The surface covered by this nanobody lay on the C2 tensin-type domain of mouse Tensin-2. It combined a run of loops rich in aspartate and glutamate, a short helical stretch bearing a tryptophan, and parts of the neighboring strands.

Target sequence: SSPLFLHYVFVPVLPAFEPNTGFQPFLKIYQSMQLVYTSGVYRIAGPGPQQLCISLEPALLLKGDVMVTCYHKGGQGTDRTLVFRVQFHTCTIHGSRLTFPKDQLDEAWADERFPFQASVEFVFSSS

Starting nanobody: QVQLVESGGGLVQAGGSLRLSCAASGFTVSSSYMAWYRQAPGKQRELVAAIYRSGSTRYADFVKGRFTISRGNAKNTVYLQMNSLSVEDTAVYYCATKLFGSWSRGQTYWGQGTQVTVSS

Backbone model:
């Protein structure tokens, strides 16, 4: 299987995650159980569902088993809340886009703050 | 291997109470979504109560405060306390969970069910 470049992650914005601080997502991406990418912490205030586009510049080269976790940065210190987690193998990707509907997102599938139509989308290019 | 075993069902008079138990093996209840469903004859299986990893709970509208879902984490068990039962609560009650593996799209697991029969 060929490696893929990951360019974008579209992340649903949870309405009213915390009343005063909103939603503060960040990603960690693991390849073969090694951490290969950590995003900055985003701050999303305001009501209503929308998507956050996380642009990886330069694109992240991935091959094999990948795990993507999204956390909400809350509270003090190392406090964080898992928002969703997905796992996939790059050899199963047959185009430029990989989409996980809500019912395929670990943690998020049971989270009523995600709308039923929510999804997480990954955009790749060939190496 | 994942297993869910329900117990505590039986015959009870209307207005009575029952406590259902679901003993889990092969995974940890405290870190998992757990739910109770029921199915009456000729009807579709319907959600009764759920408890999320956070400890937050949700109940179907027909529960109306009569039932309580809880965990016994030391015993790897989830409970459904059922009060003020009526004949409309007669059904087989199932324990369920949904688990995600490294290449899985999520897998729902069910227990065998326990019969609850409410007589008038």
């Amino acid at each position: 299987s060929s490696p893929l470049f990951l360019h974008y992650v579209f992340v649903p914005v949870l309405p009213a995650f915390e009343p005063n601080t909103g939603f503060q997502p960040f990603l960690k991406i693991y390849q073969s159980m090694q951490l290969v990418y950590t995003s900055g912490v985003y701050r999303i205030a305001g009501p209503g569902p929308q998507q956050l586009c996380i642009s990886l510049e330069p694109a992240l080269l991935l091959k094999g088993d990948v795990m993507v976790t999204c956390y909400h940065k809350g509270g003090q210190g190392t406090d964080r809340t898992l928002v969703f987690r997905v796992q996939f193998h790059t050899c199963t990707i047959h185009g430029s886009r990989l989409t996980f509907p809500k019912d395929q997102l670990d943690e998020a599938w049971a989270d009523e703050r995600f709308p039923f139509q929510a999804s997480v989308e990954f955009v790749f290019s060939s190496s | 291997q994942v297993q869910l075993v329900e117990s505590g069902g039986g015959l009870v008079q209307a207005g009575g109470s029952l406590r259902l138990s679901c003993a889990a093996s092969g995974f940890t209840v405290s870190s998992s979504y757990m739910a109770w469903y029921r199915q009456a004859p000729g009807k579709q299986r319907e959600l009764v109560a759920a408890i999320y990893r956070s400890g937050s709970t949700r109940y179907a509208d027909f529960v109306k405060g009569r039932f309580t879902i809880s965990r016994g984490n030391a015993k790897n068990t989830v409970y459904l306390q059922m009060n003020s039962l009526s004949v409309e609560d007669t059904a087989v009650y199932y324990c369920a969970t949904k688990l995600f593996g490294s290449w899985s799209r999520g897998q729902t697991y069910w227990g065998q069910g326990t019969q609850v029969t409410v007589s008038s």

All structures here were predicted, and every change in binding came from a computer model's assessment of them, with nothing measured. Numbering runs sequentially along each chain, not by an antibody scheme.

## Round 1: position 33

Y to N at position 33, in the binder's CDR1, was predicted to weaken binding. A small amide replaced an aromatic ring, but neither design could be placed reliably on the target, so no contact explained the loss.

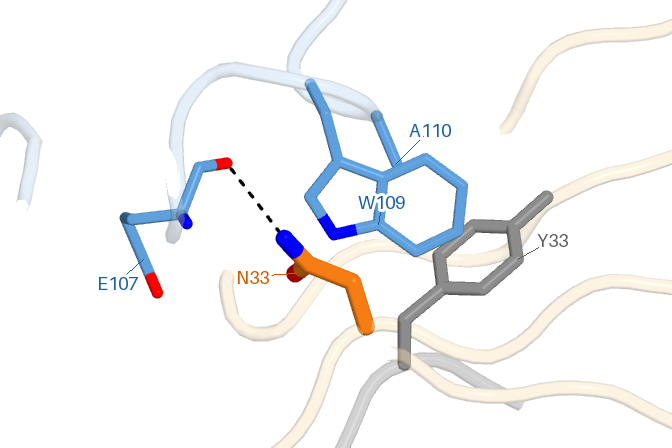
Y to N at position 33 near target E107, W109 and A110, with the old side chain gray, the new one orange and target residues blue. These views use one predicted model apiece and draw its polar contacts as dashes; a bond that most other predictions lack is treated as absent in the text.

## Round 2: position 98

The model suggested that K to R at position 98, in CDR3, hindered recognition of the target. Arginine kept the positive charge on a broader group; with the binding geometry uncertain, the cause was unclear.

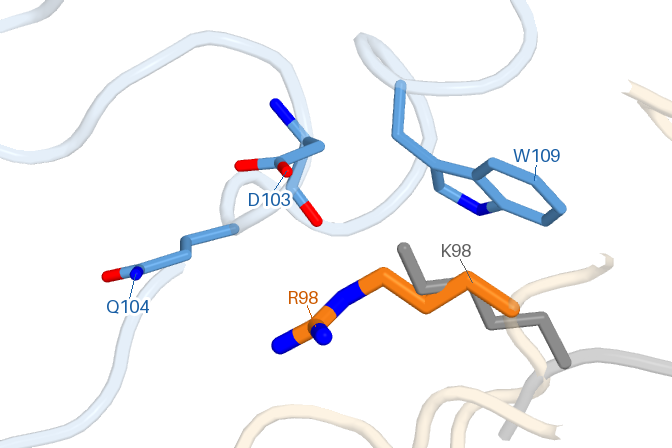
K to R at position 98 near target D103, Q104 and W109.

## Round 3: positions 52, 58, 100

With Y to H at position 52 and R to H at position 58 in CDR2, plus F to Y at position 100 in CDR3, predicted affinity probably sank below the working design's. There were no dependable contacts to implicate any one edit.

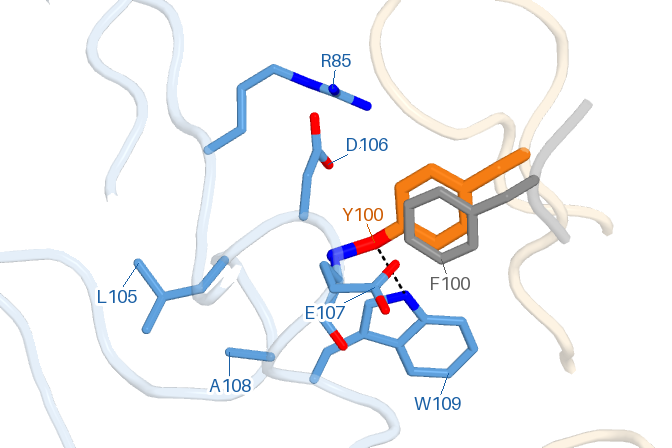
F to Y at position 100 near target D106 and W109, with the old binder laid onto the new pose.

## Round 4: position 58

R to T at position 58 was predicted to leave binding about as it was, and was not kept. This CDR2 charge seemed dispensable here, although the binder's placement remained unresolved.

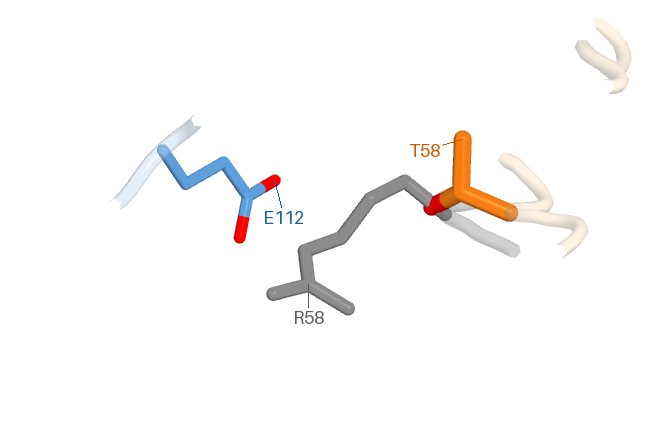
R to T at position 58 near target E112.

## Round 5: positions 33, 98, 105

The model suggested that Y to T at position 33, K to E at position 98 and R to P at position 105 together hindered recognition. Making CDR3 more negative might suit an acidic surface poorly, but no trustworthy structure supported that inference.

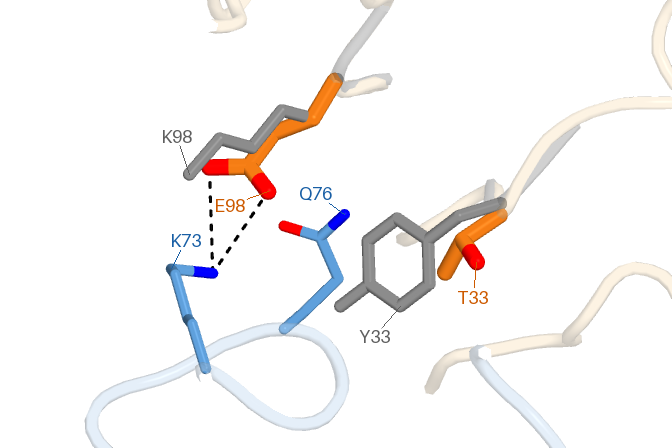
K to E at position 98 and Y to T at position 33 near target K73 and Q76, with the old binder superposed on the new pose.

## Round 6: positions 98, 100

With K to N at position 98 and F to A at position 100, computed affinity probably fell. Both CDR3 side chains shrank, giving up a charge and a ring whose partners could not be assigned.

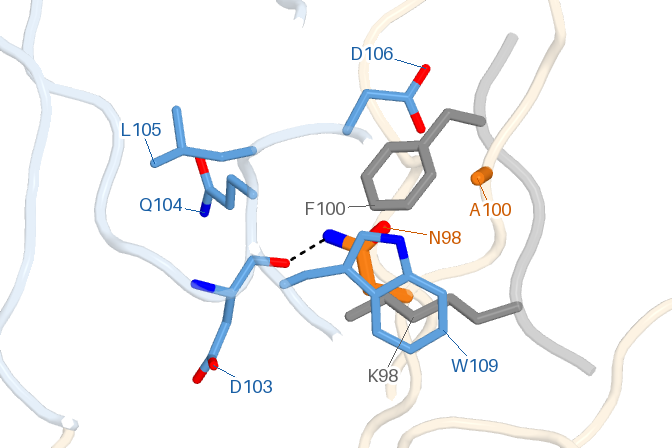
K to N at position 98 and F to A at position 100 near target D103, D106 and W109.

## Round 7: positions 33, 98, 102

Y to W at position 33, K to M at position 98 and S to H at position 102 were predicted to weaken binding. Extra bulk in CDR1 and CDR3, with the lysine's charge removed, still produced no clear docking arrangement.

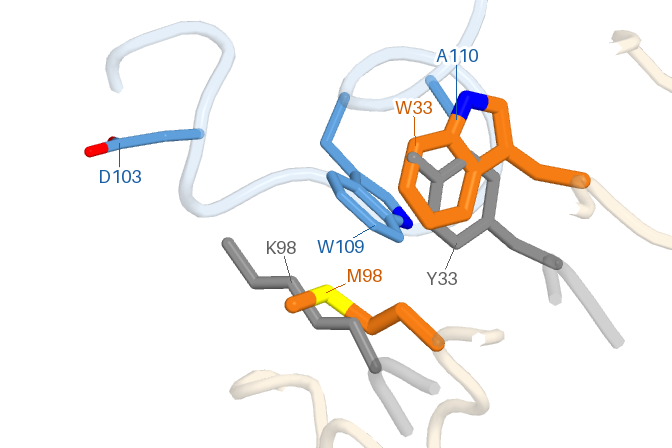
Y to W at position 33 and K to M at position 98 near target D103, W109 and A110.

## Round 8: positions 98, 102, 105

The model suggested that K to F at position 98, S to G at position 102 and R to P at position 105 hindered recognition. CDR3 lost two positive charges, but its contacts were too uncertain to interpret. The starting sequence remained the working design.

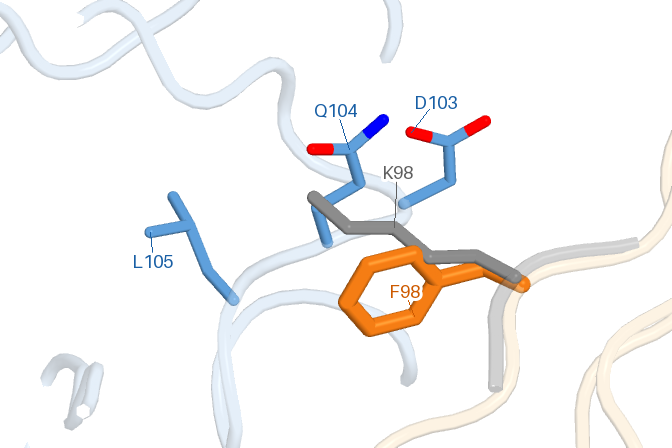
K to F at position 98 near target D103, Q104 and L105, with the old binder laid onto the new pose.

## Round 9: positions 52, 58, 105

With Y to P at position 52, R to N at position 58 and R to Q at position 105, predicted affinity probably rose above the working design's. The binder now had a defined placement, with its Q105 resting against target Q104. Neither P52 nor N58 in CDR2 touched the target consistently, and no edit could be credited alone. All three were carried forward.

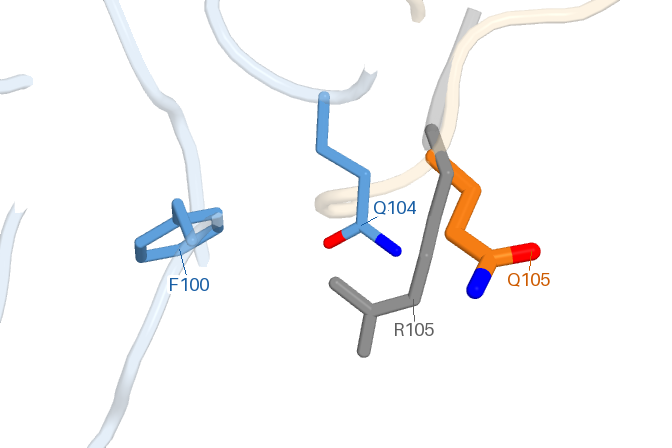
R to Q at position 105 near the target's F100 and Q104.

## Round 10: position 54

S to H at position 54, in CDR2, was predicted to leave binding essentially unchanged. Serine had hydrogen-bonded to target E107, whereas the bulkier histidine only grazed T81 and E107. Binder R53 lost its salt bridges to target D106 and E107, and binder W103 left target T92. A new hydrogen bond from binder N58 to target E112 may have partly compensated. Serine stayed.

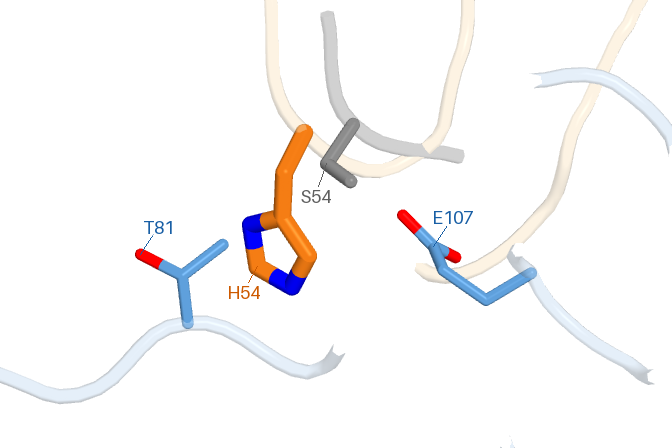
S to H at position 54 near target T81 and E107.

## Round 11: positions 33, 58, 108

The model suggested that Y to T at position 33, N to R at position 58 and T to I at position 108 enhanced recognition. The smaller T33 kept tyrosine's contact with target W109 but gave up A110. Restored R58 formed a salt bridge with target D111 and lay against R113 despite their like charges, while I108 in CDR3 just reached target W109.

The binder also shifted, bringing its Y37, L47 and P52 against target W109, E112 and E107 respectively, while its R53 lost the bridge to E107. The benefit may have come from this overall reseating. All three edits were kept.

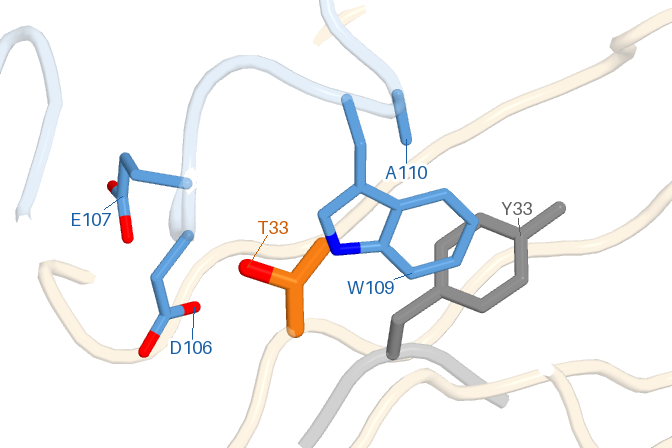
Y to T at position 33 near target E107, W109 and A110.

## Round 12: position 105

With Q to P at position 105, predicted affinity probably rose far above the working design's. Glutamine had packed against and hydrogen-bonded to target Q104, which proline merely brushed, and binder P52 eased away from target E107. However, CDR3 gained backbone hydrogen bonds, from F100 to target Q87, S102 to the backbone of target H89, and G106 to target Q104. Proline restricts backbone rotation, so it plausibly held the loop in a shape that matched the target. It joined the working design.

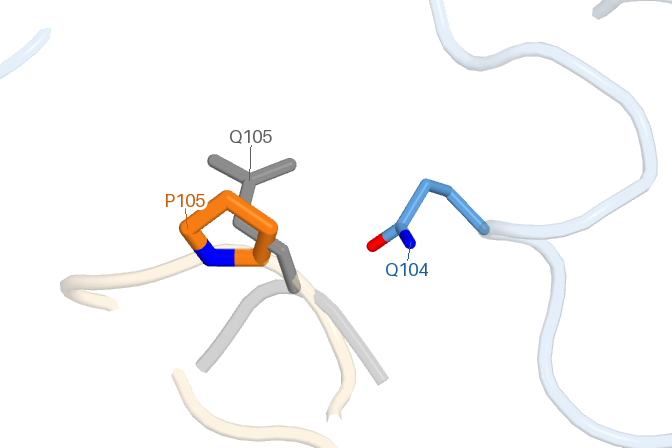
Q to P at position 105 near target Q104.

## Round 13: position 103

W to N at position 103, in CDR3, was predicted to weaken binding. Tryptophan had covered target H89, C91 and T92; asparagine only skimmed D65, F88, H89 and T92. Binder F100 and S102 also lost hydrogen bonds to target Q87 and D65 respectively, while CDR2 rearranged around target E107. The ring probably both supplied packing and steadied its loop.

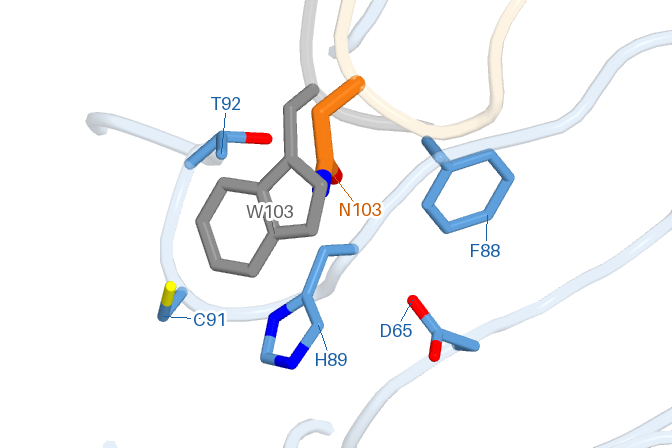
W to N at position 103 near target D65, H89 and T92.

## Round 14: position 103

The model suggested that T in place of W at position 103 greatly hindered recognition. Threonine kept only the contact with target H89, apparently being too short to span the patch. Binder L47 and R58 also lost packing against target E112 and R113, and new hydrogen bonds from binder S54 to target E107 did not make up the difference. Tryptophan stayed.

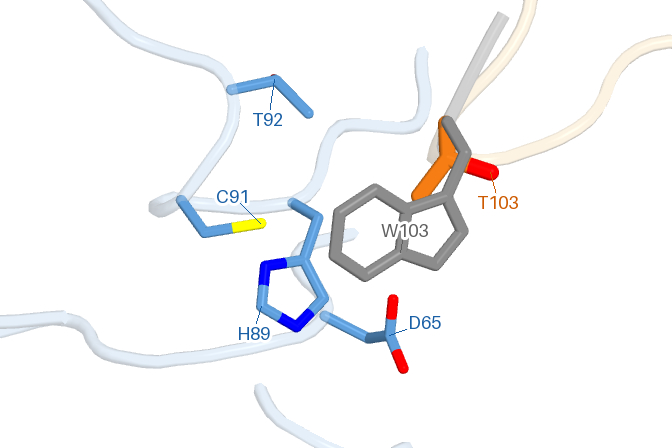
W to T at position 103 near target H89, C91 and T92.

## Round 15: positions 52, 103

With P to F at position 52 and W to Y at position 103, computed affinity probably climbed. Proline had scarcely reached target E107, whereas phenylalanine lay across E107, A110 and D111. Tyrosine gave up target C91 and T92 but kept a ring against H89 and added packing and a hydrogen bond with D65, a natural partner for a hydroxyl. Binder R58 switched its salt bridge from target D111 to E112. Either edit could have driven the gain, and both were kept.

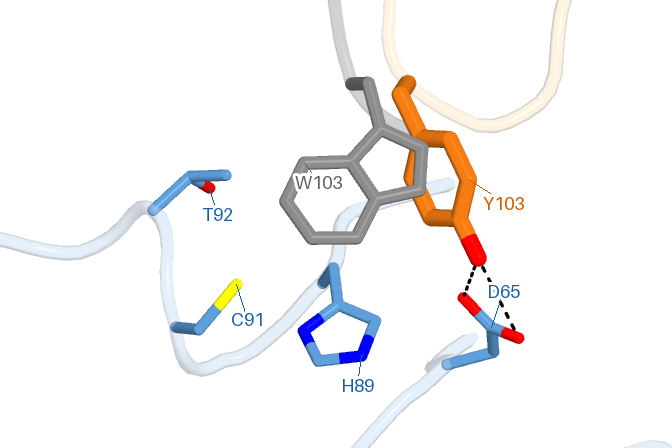
W to Y at position 103 near target D65, H89 and T92.

## Round 16: positions 98, 100, 103

K to N at position 98, F to A at position 100 and Y to F at position 103 were predicted to weaken binding sharply. N98 preserved lysine's contacts with the target's D103 backbone and W109. But F100 had spanned target Q104, L105, D106 and W109, and alanine reached only D106. F103 lost the hydrogen bond to target D65, though its backbone gained one to Q87. Either loss could have contributed, and the set was dropped.

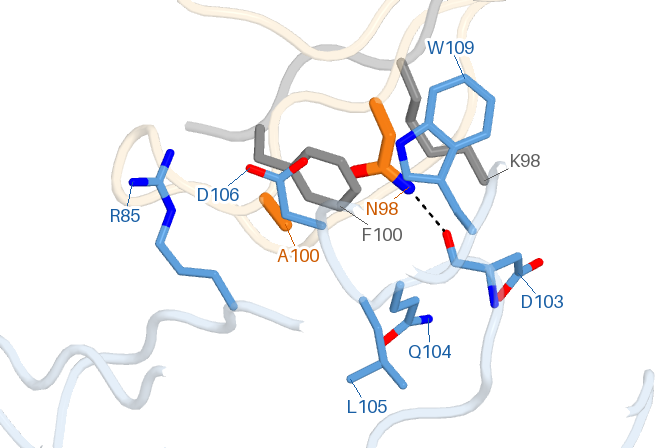
K to N at position 98 and F to A at position 100 near target D103, D106 and W109.

## Round 17: positions 35, 52, 53

The model suggested that A to I at position 35, F to H at position 52 and R to Y at position 53 severely hindered recognition. The binder could no longer be placed reliably. In CDR2, tyrosine could not replace R53's salt bridges to target D106 and E107, and histidine made the packing ring more polar. In CDR1, isoleucine may have crowded target W109 and A110, which alanine had lightly touched.

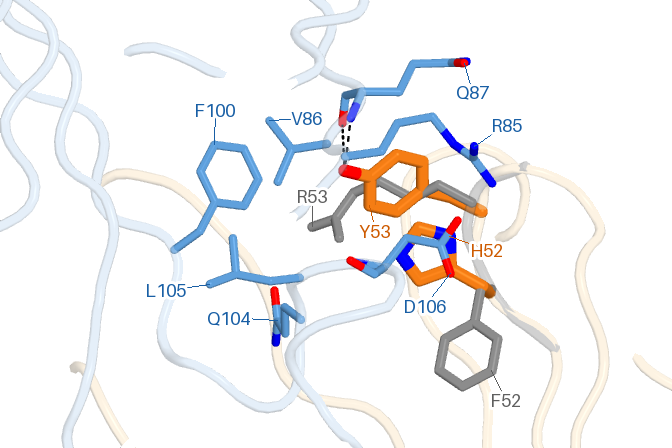
F to H at position 52 and R to Y at position 53 near target R85 and D106, with the old binder superposed on the new pose.

## Round 18: positions 33, 50, 53

With T to N at position 33, A to W at position 50 and R to K at position 53, predicted affinity probably sank far below the working design's. T33 had hydrogen-bonded to target E107, and A50 in CDR2 had sat against target A110, perhaps leaving no room for tryptophan. Lysine preserved the charge at 53, but without a credible complex the cause stayed open.

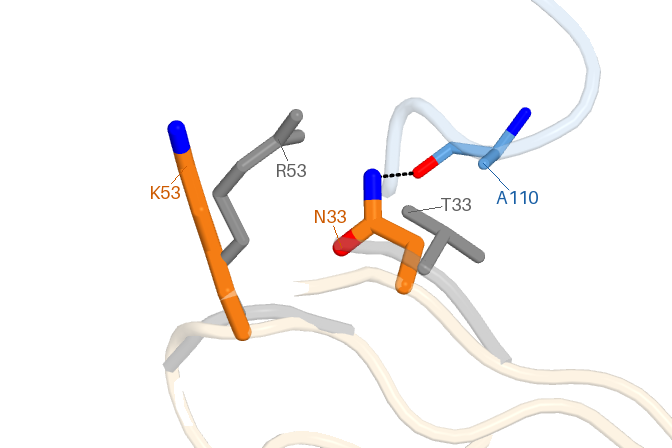
T to N at position 33 and R to K at position 53 near target A110, with the old binder laid onto the new pose.

## Round 19: positions 98, 100, 103

K to H at position 98, F to G at position 100 and Y to W at position 103 were predicted to leave binding about level. Glycine made no lasting contact, but H98 kept the bond to the target's D103 backbone and covered Q104, L105, D106 and W109, apparently taking over phenylalanine's role. W103 rested on target H89 and T92, without the D65 bond. The set was not adopted.

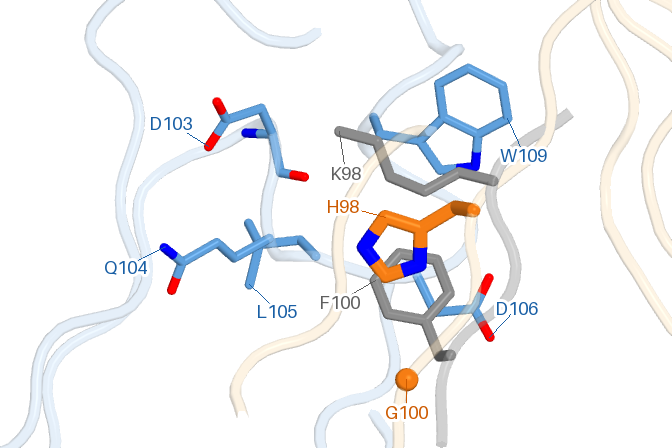
K to H at position 98 and F to G at position 100 near target D103, L105 and W109.

## What the predictions favored

The best design came from round 15. It carried T33, F52, Y103, P105 and I108, and had a confidently modelled interface and far better predicted binding than the start.

Final sequence: QVQLVESGGGLVQAGGSLRLSCAASGFTVSSSTMAWYRQAPGKQRELVAAIFRSGSTRYADFVKGRFTISRGNAKNTVYLQMNSLSVEDTAVYYCATKLFGSYSPGQIYWGQGTQVTVSS

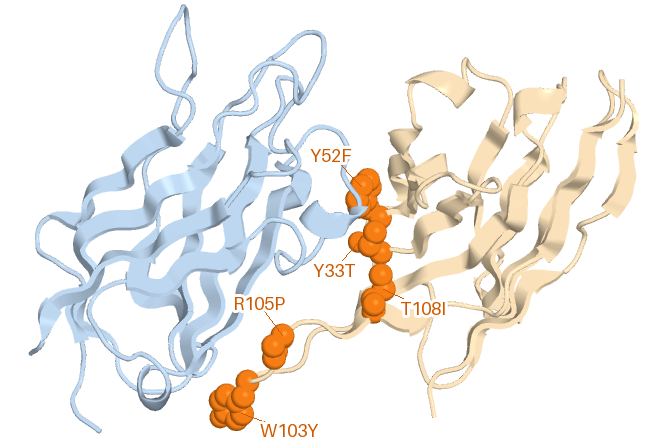
The final complex, with the target pale blue, the binder pale orange and side chains differing from the start as orange spheres.

The predictions favored surrounding target W109 with binder T33, framework Y37, K98 and F100, with a ring at 100, or possibly 98, covering the adjacent target loop. They also favored R53 and R58 facing the target's acidic residues, with F52 packed alongside. In CDR3, the clearest single gain was proline at 105, while 103 suited tryptophan or tyrosine against target H89.

They argued against small polar residues at 103. Less certainly, since these edits came in groups, they also disfavored bulk at 35 or 50, replacing R53, and removing the ring at 100 without supplying another nearby.